Designing a minibinder for a Desulfurobacterium Toprim domain-containing protein

Target sequence: MEREKQRKLKLWLMELKNFINRTENTIIVVEGKRDKIALKKFGIDRVYPLKGKGFHDFAQILSDEIKPQSIILITDFDPEGEIIFQKLQKIFSRYNLPIDTSFREELRKTGIKFVEEIPKRIFK

Starting binder: SIPEGMSDEEYDAELERRFYEFFEIDEEQARLFLMWDDWLNEEYPPGSEEADRVFSNFPGFFSNASYEKVYARFLEDLKAKGLLNQ

Modelled complex:
Amino acid sequence: MEREKQRKLKLWLMELKNFINRTENTIIVVEGKRDKIALKKFGIDRVYPLKGKGFHDFAQILSDEIKPQSIILITDFDPEGEIIFQKLQKIFSRYNLPIDTSFREELRKTGIKFVEEIPKRIFK
Amino acid sequence: SIPEGMSDEEYDAELERRFYEFFEIDEEQARLFLMWDDWLNEEYPPGSEEADRVFSNFPGFFSNASYEKVYARFLEDLKAKGLLNQ
């Protein structure tokens, strides 16, 4: 159980890094700076935190300027993070932004509650 | 998935070896990670302006010279506390 979740988290990180490296036009959207820093510790780039941004303003910038081919949405799995996730899906869909929810779905299976805890879960 | 004929312990060790190789994590960095991360959070509390500046300049946790002086300070602190060889 704990062993299986550890295996899933390590594989998840390697898969995410491989995917980002192979897809120059993919971005990752997370809740805040601490989540960005947690992923940055593993050299995962193109991570954009939501904190301090209006969701419609951010969607506008993505749609008009950045124009990503894929947006990986990764918010925390606490009640607030689930609400943010639902709001982002609705808003980004209205802007015809290409949402990828698969990495978040697989991350949930690792038992992580907060994205920022990933480094400490890898190293205990 | 676990390769046929490999114990859980053997699989975990191989996955860890591949993980460290993939992310270019050396043995010292892996052994000291929890102390390093705790030290960083005390020196550069999350949410502080200095933390934002320092962490925005990290190219990755285990990469190169841009964080090298910060890591060297961490190692000196561990040495002074007698914790470096644990």
């Amino acid at each position: 159980m704990e062993r299986e979740k550890q295996r899933k988290l390590k594989l998840w990180l390697m898969e995410l890094k491989n995917f980002i490296n192979r897809t120059e036009n993919t971005i990752i959207v997370v809740e805040g700076k601490r989540d960005k820093i947690a992923l940055k510790k593993f050299g995962i780039d193109r991570v954009y935190p939501l904190k301090g941004k209006g969701f419609h303003d951010f969607a506008q910038i993505l749609s008009d300027e950045i124009k990503p081919q894929s947006i990986i949405l990764i918010t925390d799995f606490d009640p607030e993070g689930e609400i943010i996730f639902q709001k982002l899906q609705k808003i980004f869909s209205r802007y015809n932004l290409p949402i990828d929810t698969s990495f978040r779905e697989e991350l949930r299976k690792t038992g992580i509650k907060f994205v920022e805890e990933i480094p400490k879960r890898i190293f205990k | 998935s676990i390769p046929e004929g490999m114990s859980d312990e053997e699989y975990d060790a191989e996955l860890e070896r591949r993980f460290y190789e993939f992310f270019e994590i050396d043995e010292e960095q892996a052994r000291l990670f929890l102390m390093w991360d705790d030290w960083l959070n005390e020196e550069y509390p999350p949410g502080s302006e200095e933390a934002d500046r320092v962490f925005s300049n990290f190219p990755g946790f285990f990469s190169n010279a841009s964080y090298e002086k910060v890591y060297a300070r961490f190692l000196e602190d561990l040495k002074a506390k007698g914790l470096l060889n644990q």

Every structure and binding outcome here is a computed prediction, and none has been measured.

How does a binder with Phe22 to Ile, Phe55 to Val and Phe61 to Tyr compare with the starting design?

Result: It is predicted to bind about equally, so the start remains the working design. Ile22, in the first helix, keeps target Met14 and Lys17 but loses Asn18. In the loops, Val55 still meets target Ile37, while Tyr61 trades a backbone hydrogen bond to target Lys41 for packing against Phe42. Similar side chains seem to preserve enough contact.

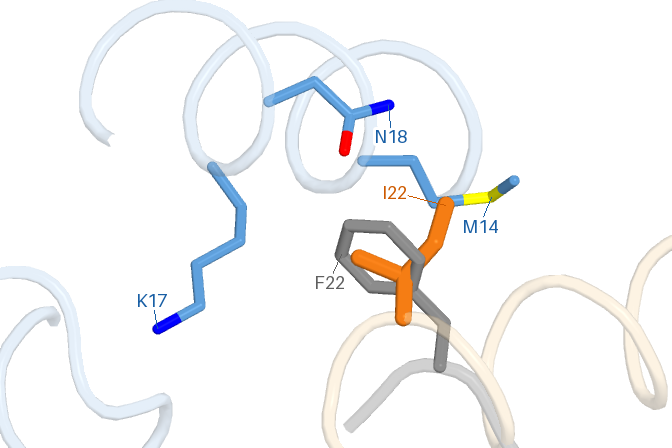
Phe22 to Ile beside target Met14, Lys17 and Asn18, with the old side chain gray, the new orange and the target's residues blue. Dashes in these pictures mark polar contacts in a single prediction; a bond that most other predictions lack is treated as absent in the text.

Do Phe19 to Gln and Phe23 to Ser strengthen or weaken the complex?

Result: They greatly weaken it in the prediction, and no reliable binding position emerges. Both first-helix rings lay against target Leu13, Met14 and Phe42, with Phe19 also reaching Ile122. Smaller, polar side chains probably cannot cover this greasy patch.

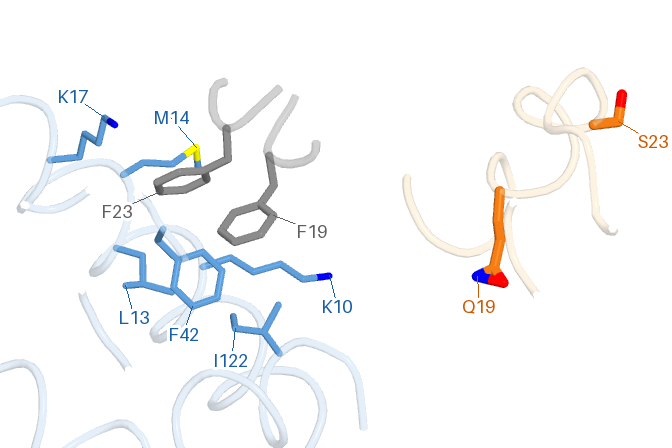
Phe19 to Gln and Phe23 to Ser, laid onto the earlier pose, near target Leu13, Met14 and Phe42.

What would you anticipate from Pro59 to Asn?

Result: A predicted improvement, making this the working design. The loop residue only grazes the target, before and after, but the binder shifts. Its Ile25 gains target Phe42, its Phe33 moves from target Pro119 to Lys41, and its Asn41 hydrogen-bonds to target Arg34, while salt bridges to target Lys33 and Lys120 disappear. Removing the rigid proline may let the binder settle differently.

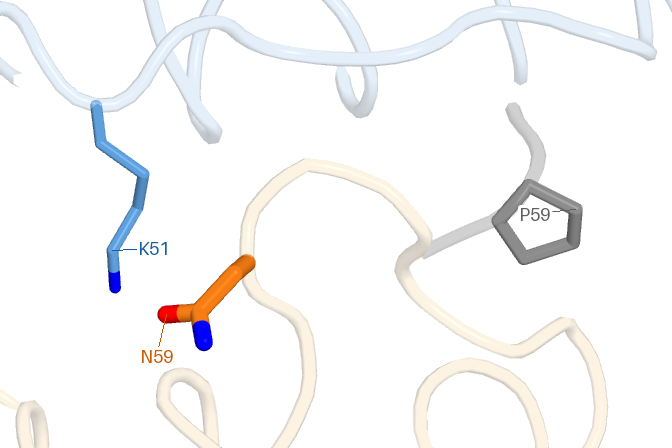
Pro59 to Asn near target Lys51, with the old binder laid onto the new pose.

Are Glu9 to Ala, Phe19 to Tyr and Tyr67 to Gly together enhancing, neutral or detrimental?

Result: Severely detrimental to predicted affinity, with no dependable placement on the target. Glu9 paired with target Arg3, and Tyr67, in the fourth helix, rested on target Ile37 and Lys40. Ala lacks the charge, Gly lacks the ring, and Tyr19 would bring a hydroxyl to the greasy patch. Any could be responsible.

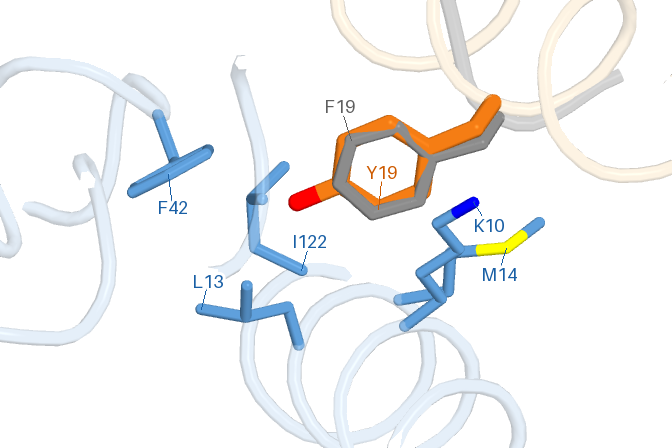
Phe19 to Tyr among target Lys10, Leu13, Met14, Phe42 and Ile122.

True or false: Asp8 to Glu makes the binder weaker.

Result: False; predicted binding barely shifts, and Asp8 stays. The longer acid, early in the first helix, keeps the salt bridges to target Arg3 and Arg7, though packing on Arg3 and a backbone hydrogen bond to Arg7 are lost.

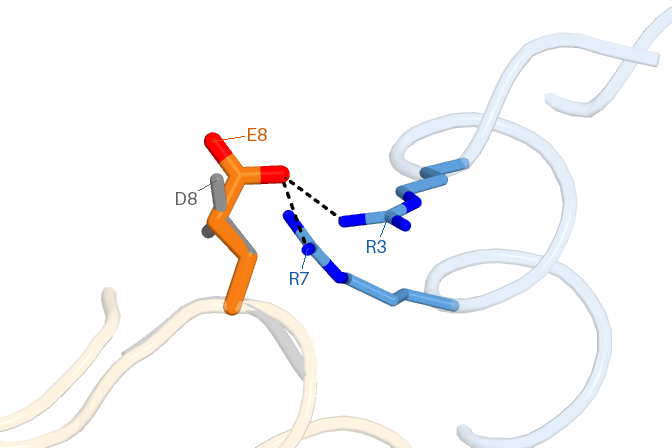
Asp8 to Glu beside target Arg3 and Arg7.

How does the variant with Asp8 to Trp and Pro46 to Met bind?

Result: Much as the working design does, by prediction, and it is not kept. Trp8 gives up the salt bridges and lies against target Arg7. Met46, in a loop, packs against target Lys33 and Arg34, where proline only brushed Arg34. Either the charge at position 8 is dispensable or the new contacts compensate.

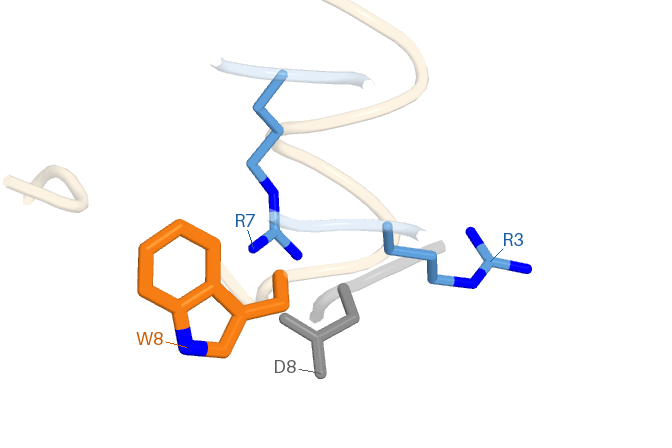
Asp8 to Trp beside target Arg3 and Arg7.

Do Trp36 to Phe and Ser56 to Asn strengthen or weaken the complex?

Result: They strengthen the modelled complex, and both are carried forward. Phe36, in the second helix, retains the contact with target Ile37. Loop residue Asn56 hydrogen-bonds to target Lys33, where serine had no lasting partner, and binder Phe62 gains target Lys33 and Ile37. The longer amide and the smaller ring may both help.

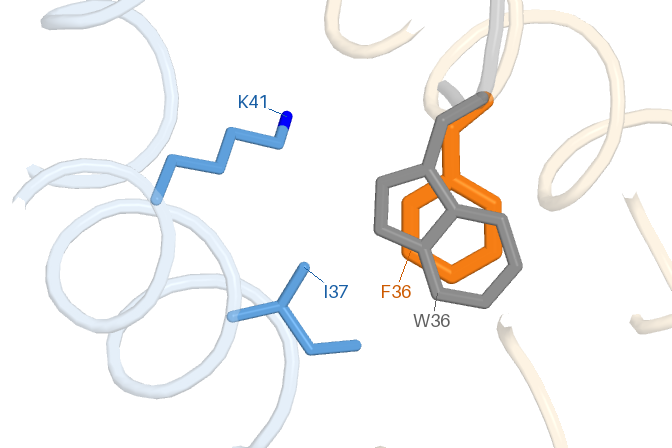
Trp36 to Phe near target Ile37 and Lys41.

What would you expect from Phe23 to Gln with Tyr44 to Asn?

Result: A steep predicted decline. Gln23 hydrogen-bonds to target Lys17 and still touches Phe42, but leaves Leu13 and Met14. In a loop, Asn44 loses tyrosine's backbone hydrogen bond to target Arg34. The new polar contact probably cannot repay the lost hydrophobic cover.

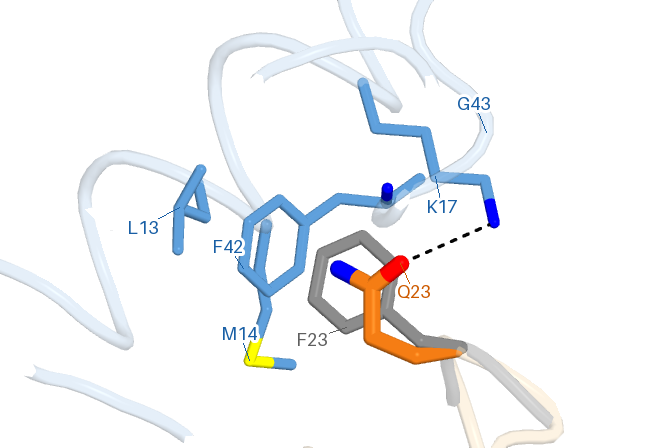
Phe23 to Gln near target Leu13, Met14, Lys17 and Phe42.

How would you classify Asn41 to Asp, Ala51 to Phe and Asn57 to Asp: enhancing, neutral or detrimental?

Result: Enhancing, as computed, and all three join the working design. Asp41, in the second helix, turns a hydrogen bond with target Arg34 into a salt bridge. Phe51, in the third, reaches target Lys33, Arg34 and Ile37, where alanine made no steady contact. Loop position 57 stays unengaged. Both the acid and the ring plausibly suit this surface, since lysine and arginine carry positive tips on hydrocarbon stems.

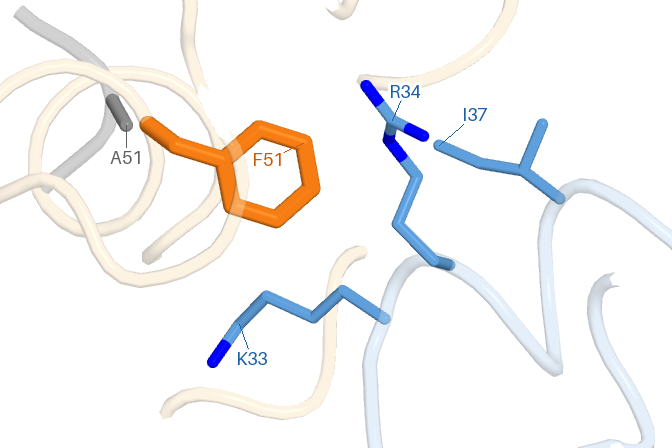
Ala51 to Phe beside target Lys33, Arg34 and Ile37.

True or false: Tyr44 to Asn with Tyr67 to Phe weakens binding.

Result: True, the prediction is weaker. Position 44 now has no steady partner in either form. Phe67 keeps target Lys40 but loses Ile37, and the binder's loop around residues 56 to 61 loses contacts with target Lys33 and Lys53. Either tyrosine might help hold that loop in place.

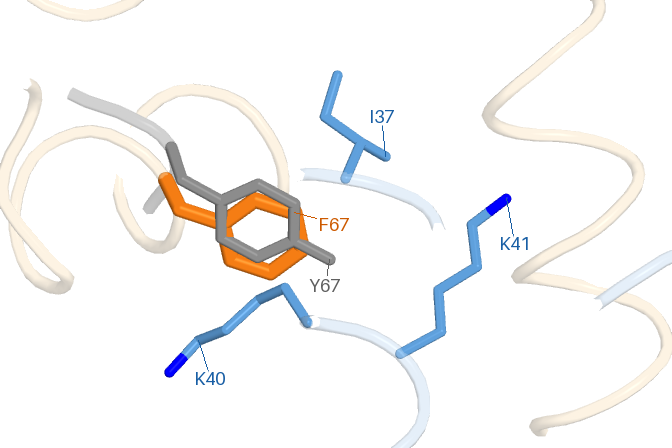
Tyr67 to Phe near target Ile37, Lys40 and Lys41.

How does Asp8 to Glu bind when tried on the present working design?

Result: About the same in the model, so Asp8 again remains. As before, the salt bridges to target Arg3 and Arg7 survive while the Arg3 packing and the backbone bond go, suggesting that the acid's length matters little.

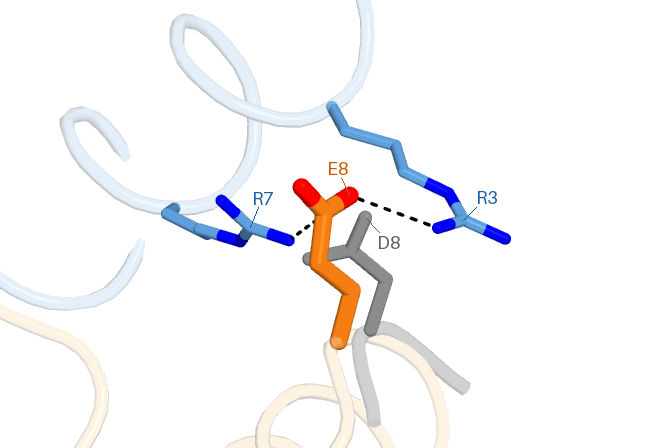
Asp8 to Glu with target Arg3 and Arg7.

Do Phe33 to Leu, Leu34 to Tyr and Asp37 to Leu strengthen or weaken the complex?

Result: They weaken predicted binding sharply. All lie in the second helix. Leu33 keeps its packing but loses a backbone hydrogen bond to target Lys41. Tyr34 leaves target Phe123, keeping Lys120 and adding Lys124. Leu37 exchanges the salt bridge to target Lys41 for packing on Pro119 and Lys120. The loosened hold on Lys41 and Phe123 is a plausible cause.

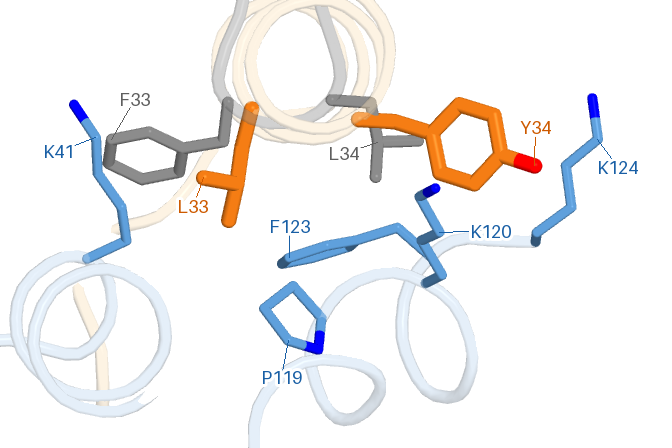
Leu34 to Tyr and Phe33 to Leu near target Lys41, Lys120, Phe123 and Lys124.

What would you anticipate from Leu40 to Ala, Gly60 to Leu and Phe61 to Leu?

Result: A large drop in predicted affinity. Ala40 shrinks away from target Ile37 and only skims Arg34. Phe61 had come to rest among target Tyr48, Lys53, Phe58 and Ile61, whereas Leu61 holds nothing steadily. Leu60 reaches target Tyr48 and Phe58 but loses glycine's backbone bond to Lys53. The loop may need both a flexible glycine and a broad ring.

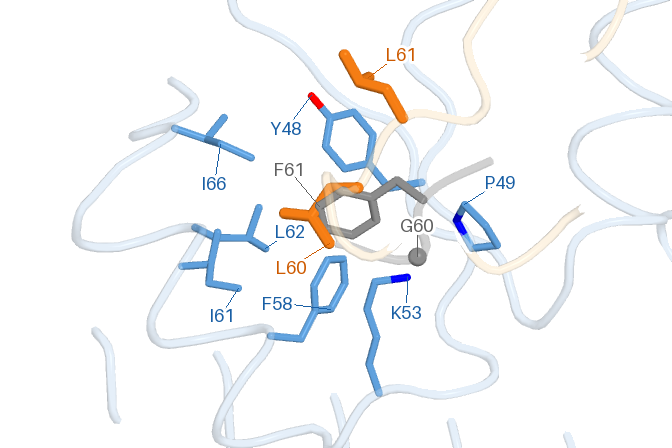
Phe61 to Leu and Gly60 to Leu near target Tyr48, Lys53, Phe58 and Ile61.

Is Phe55 to Tyr with Asn59 to Phe enhancing, neutral or detrimental?

Result: Detrimental, according to the model. Tyr55 moves from target Ile37 to Lys33 and Arg34. Phe59 loses asparagine's backbone hydrogen bond to target Lys53 and merely brushes Pro49. Binder Phe62 also lets go of target Lys33 and Ile37, which suggests a disturbed loop.

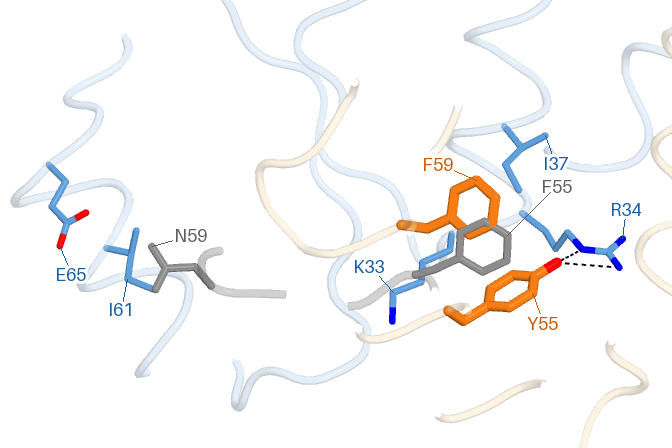
Phe55 to Tyr and Asn59 to Phe near target Lys33, Arg34, Ile37 and Ile61.

True or false: Phe23 to Tyr with Tyr67 to Arg makes a weaker binder.

Result: True, and the predicted loss is large. Tyr23 keeps phenylalanine's packing and adds hydrogen bonds to the backbone of target Leu13 and Met14, so its contacts do not explain the fall. Arg67 loses target Ile37 and places a positive charge beside Lys40, which may be unfavorable. Loop hydrogen bonds to target Lys33 and Lys53 vanish too.

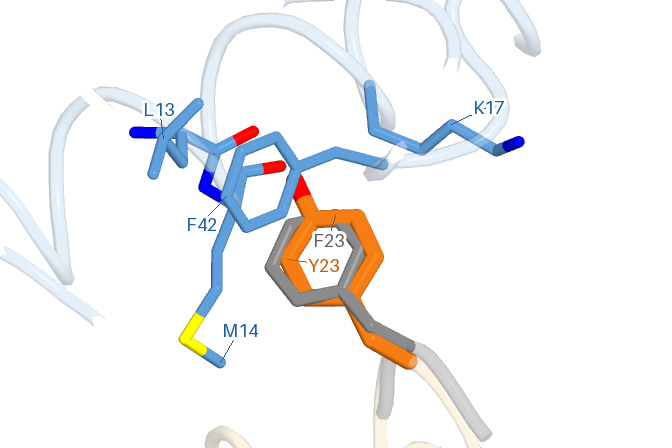
Phe23 to Tyr among target Leu13, Met14, Lys17 and Phe42.

How does the variant with Phe22 to Glu and Phe55 to Leu compare?

Result: It is predicted to bind more weakly. Glu22 keeps target Met14 but replaces packing on Lys17 and Asn18 with a backbone hydrogen bond to Lys17. Leu55 leaves target Ile37 for Lys33. Since Ile22 was tolerated earlier, that position may simply prefer a hydrophobic side chain.

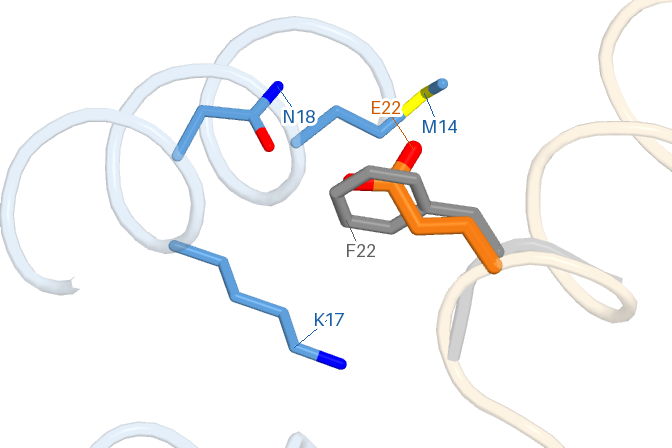
Phe22 to Glu beside target Met14, Lys17 and Asn18.

Do Leu15 to Lys, Asp37 to Asn and Phe51 to Glu strengthen or weaken the complex?

Result: They weaken the computed complex greatly. Leu15, in the first helix, lay along target Arg7 and Lys10, while Lys15 finds no stable contact, perhaps through repulsion. Asn37 reduces the salt bridge with target Lys41 to a hydrogen bond. Glu51 pairs with target Arg34 but surrenders the ring's packing on Lys33, Arg34 and Ile37.

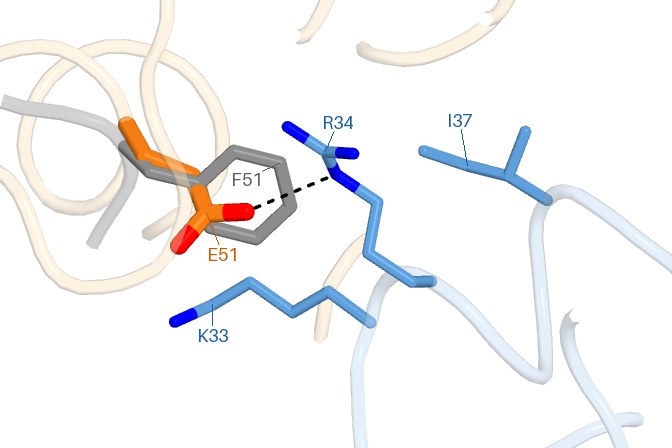
Phe51 to Glu beside target Lys33, Arg34 and Ile37.

What would you expect from Phe55 to Tyr with Phe58 to Glu?

Result: A predicted improvement, and both are kept. Tyr55 leaves target Ile37, and binder position 58 has no steady contact before or after. Instead, binder Phe51, Asp52 and Val54 gain backbone hydrogen bonds to target Lys33. The loop may have rearranged, and another acid may suit this lysine-rich face. Tyr55 also appeared in a weaker variant, so its effect remains uncertain.

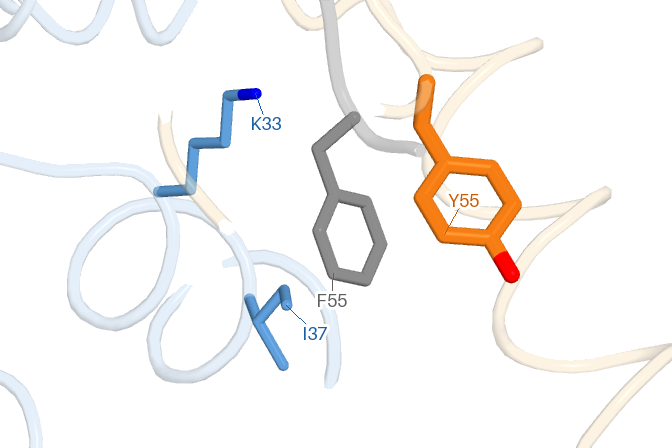
Phe55 to Tyr near target Lys33 and Ile37.

This last variant is the best overall, predicted to bind far better than the start and with a confidently modelled interface. It carries Trp36 to Phe, Asn41 to Asp, Ala51 to Phe, Phe55 to Tyr, Ser56 to Asn, Asn57 to Asp, Phe58 to Glu and Pro59 to Asn.

Final binder: SIPEGMSDEEYDAELERRFYEFFEIDEEQARLFLMFDDWLDEEYPPGSEEFDRVYNDENGFFSNASYEKVYARFLEDLKAKGLLNQ

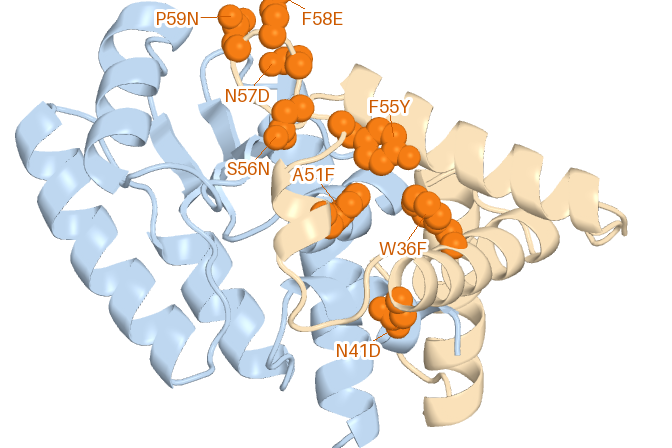
The final complex, target pale blue and binder pale orange, with side chains that differ from the start as orange spheres.

So what does this target want? The predictions favor hydrophobic cover, with binder Phe19 and Phe23 over target Leu13, Met14 and Phe42, flanked by nonpolar residues at binder positions 15 and 22. They favor binder Phe33 and Leu34 against target Phe123, binder Leu40, Phe51 and Tyr67 around target Ile37, and binder Phe61 beside target Tyr48 and Phe58.

Around that cover they favor acids facing positive charges: binder Asp37 at target Lys41, and binder Asp41 at target Arg34. They also favor a loop with Asn56, Asn59 and Gly60 that offers hydrogen bonds to target Lys33 and Lys53. Binder position 8 appears forgiving.

They disfavor polar replacements for binder Phe19 or Phe23, even tyrosine, along with smaller side chains at positions 40, 61 and 67 and new positive charges facing the target. Most substitutions came in groups, so these preferences are inferences from combinations.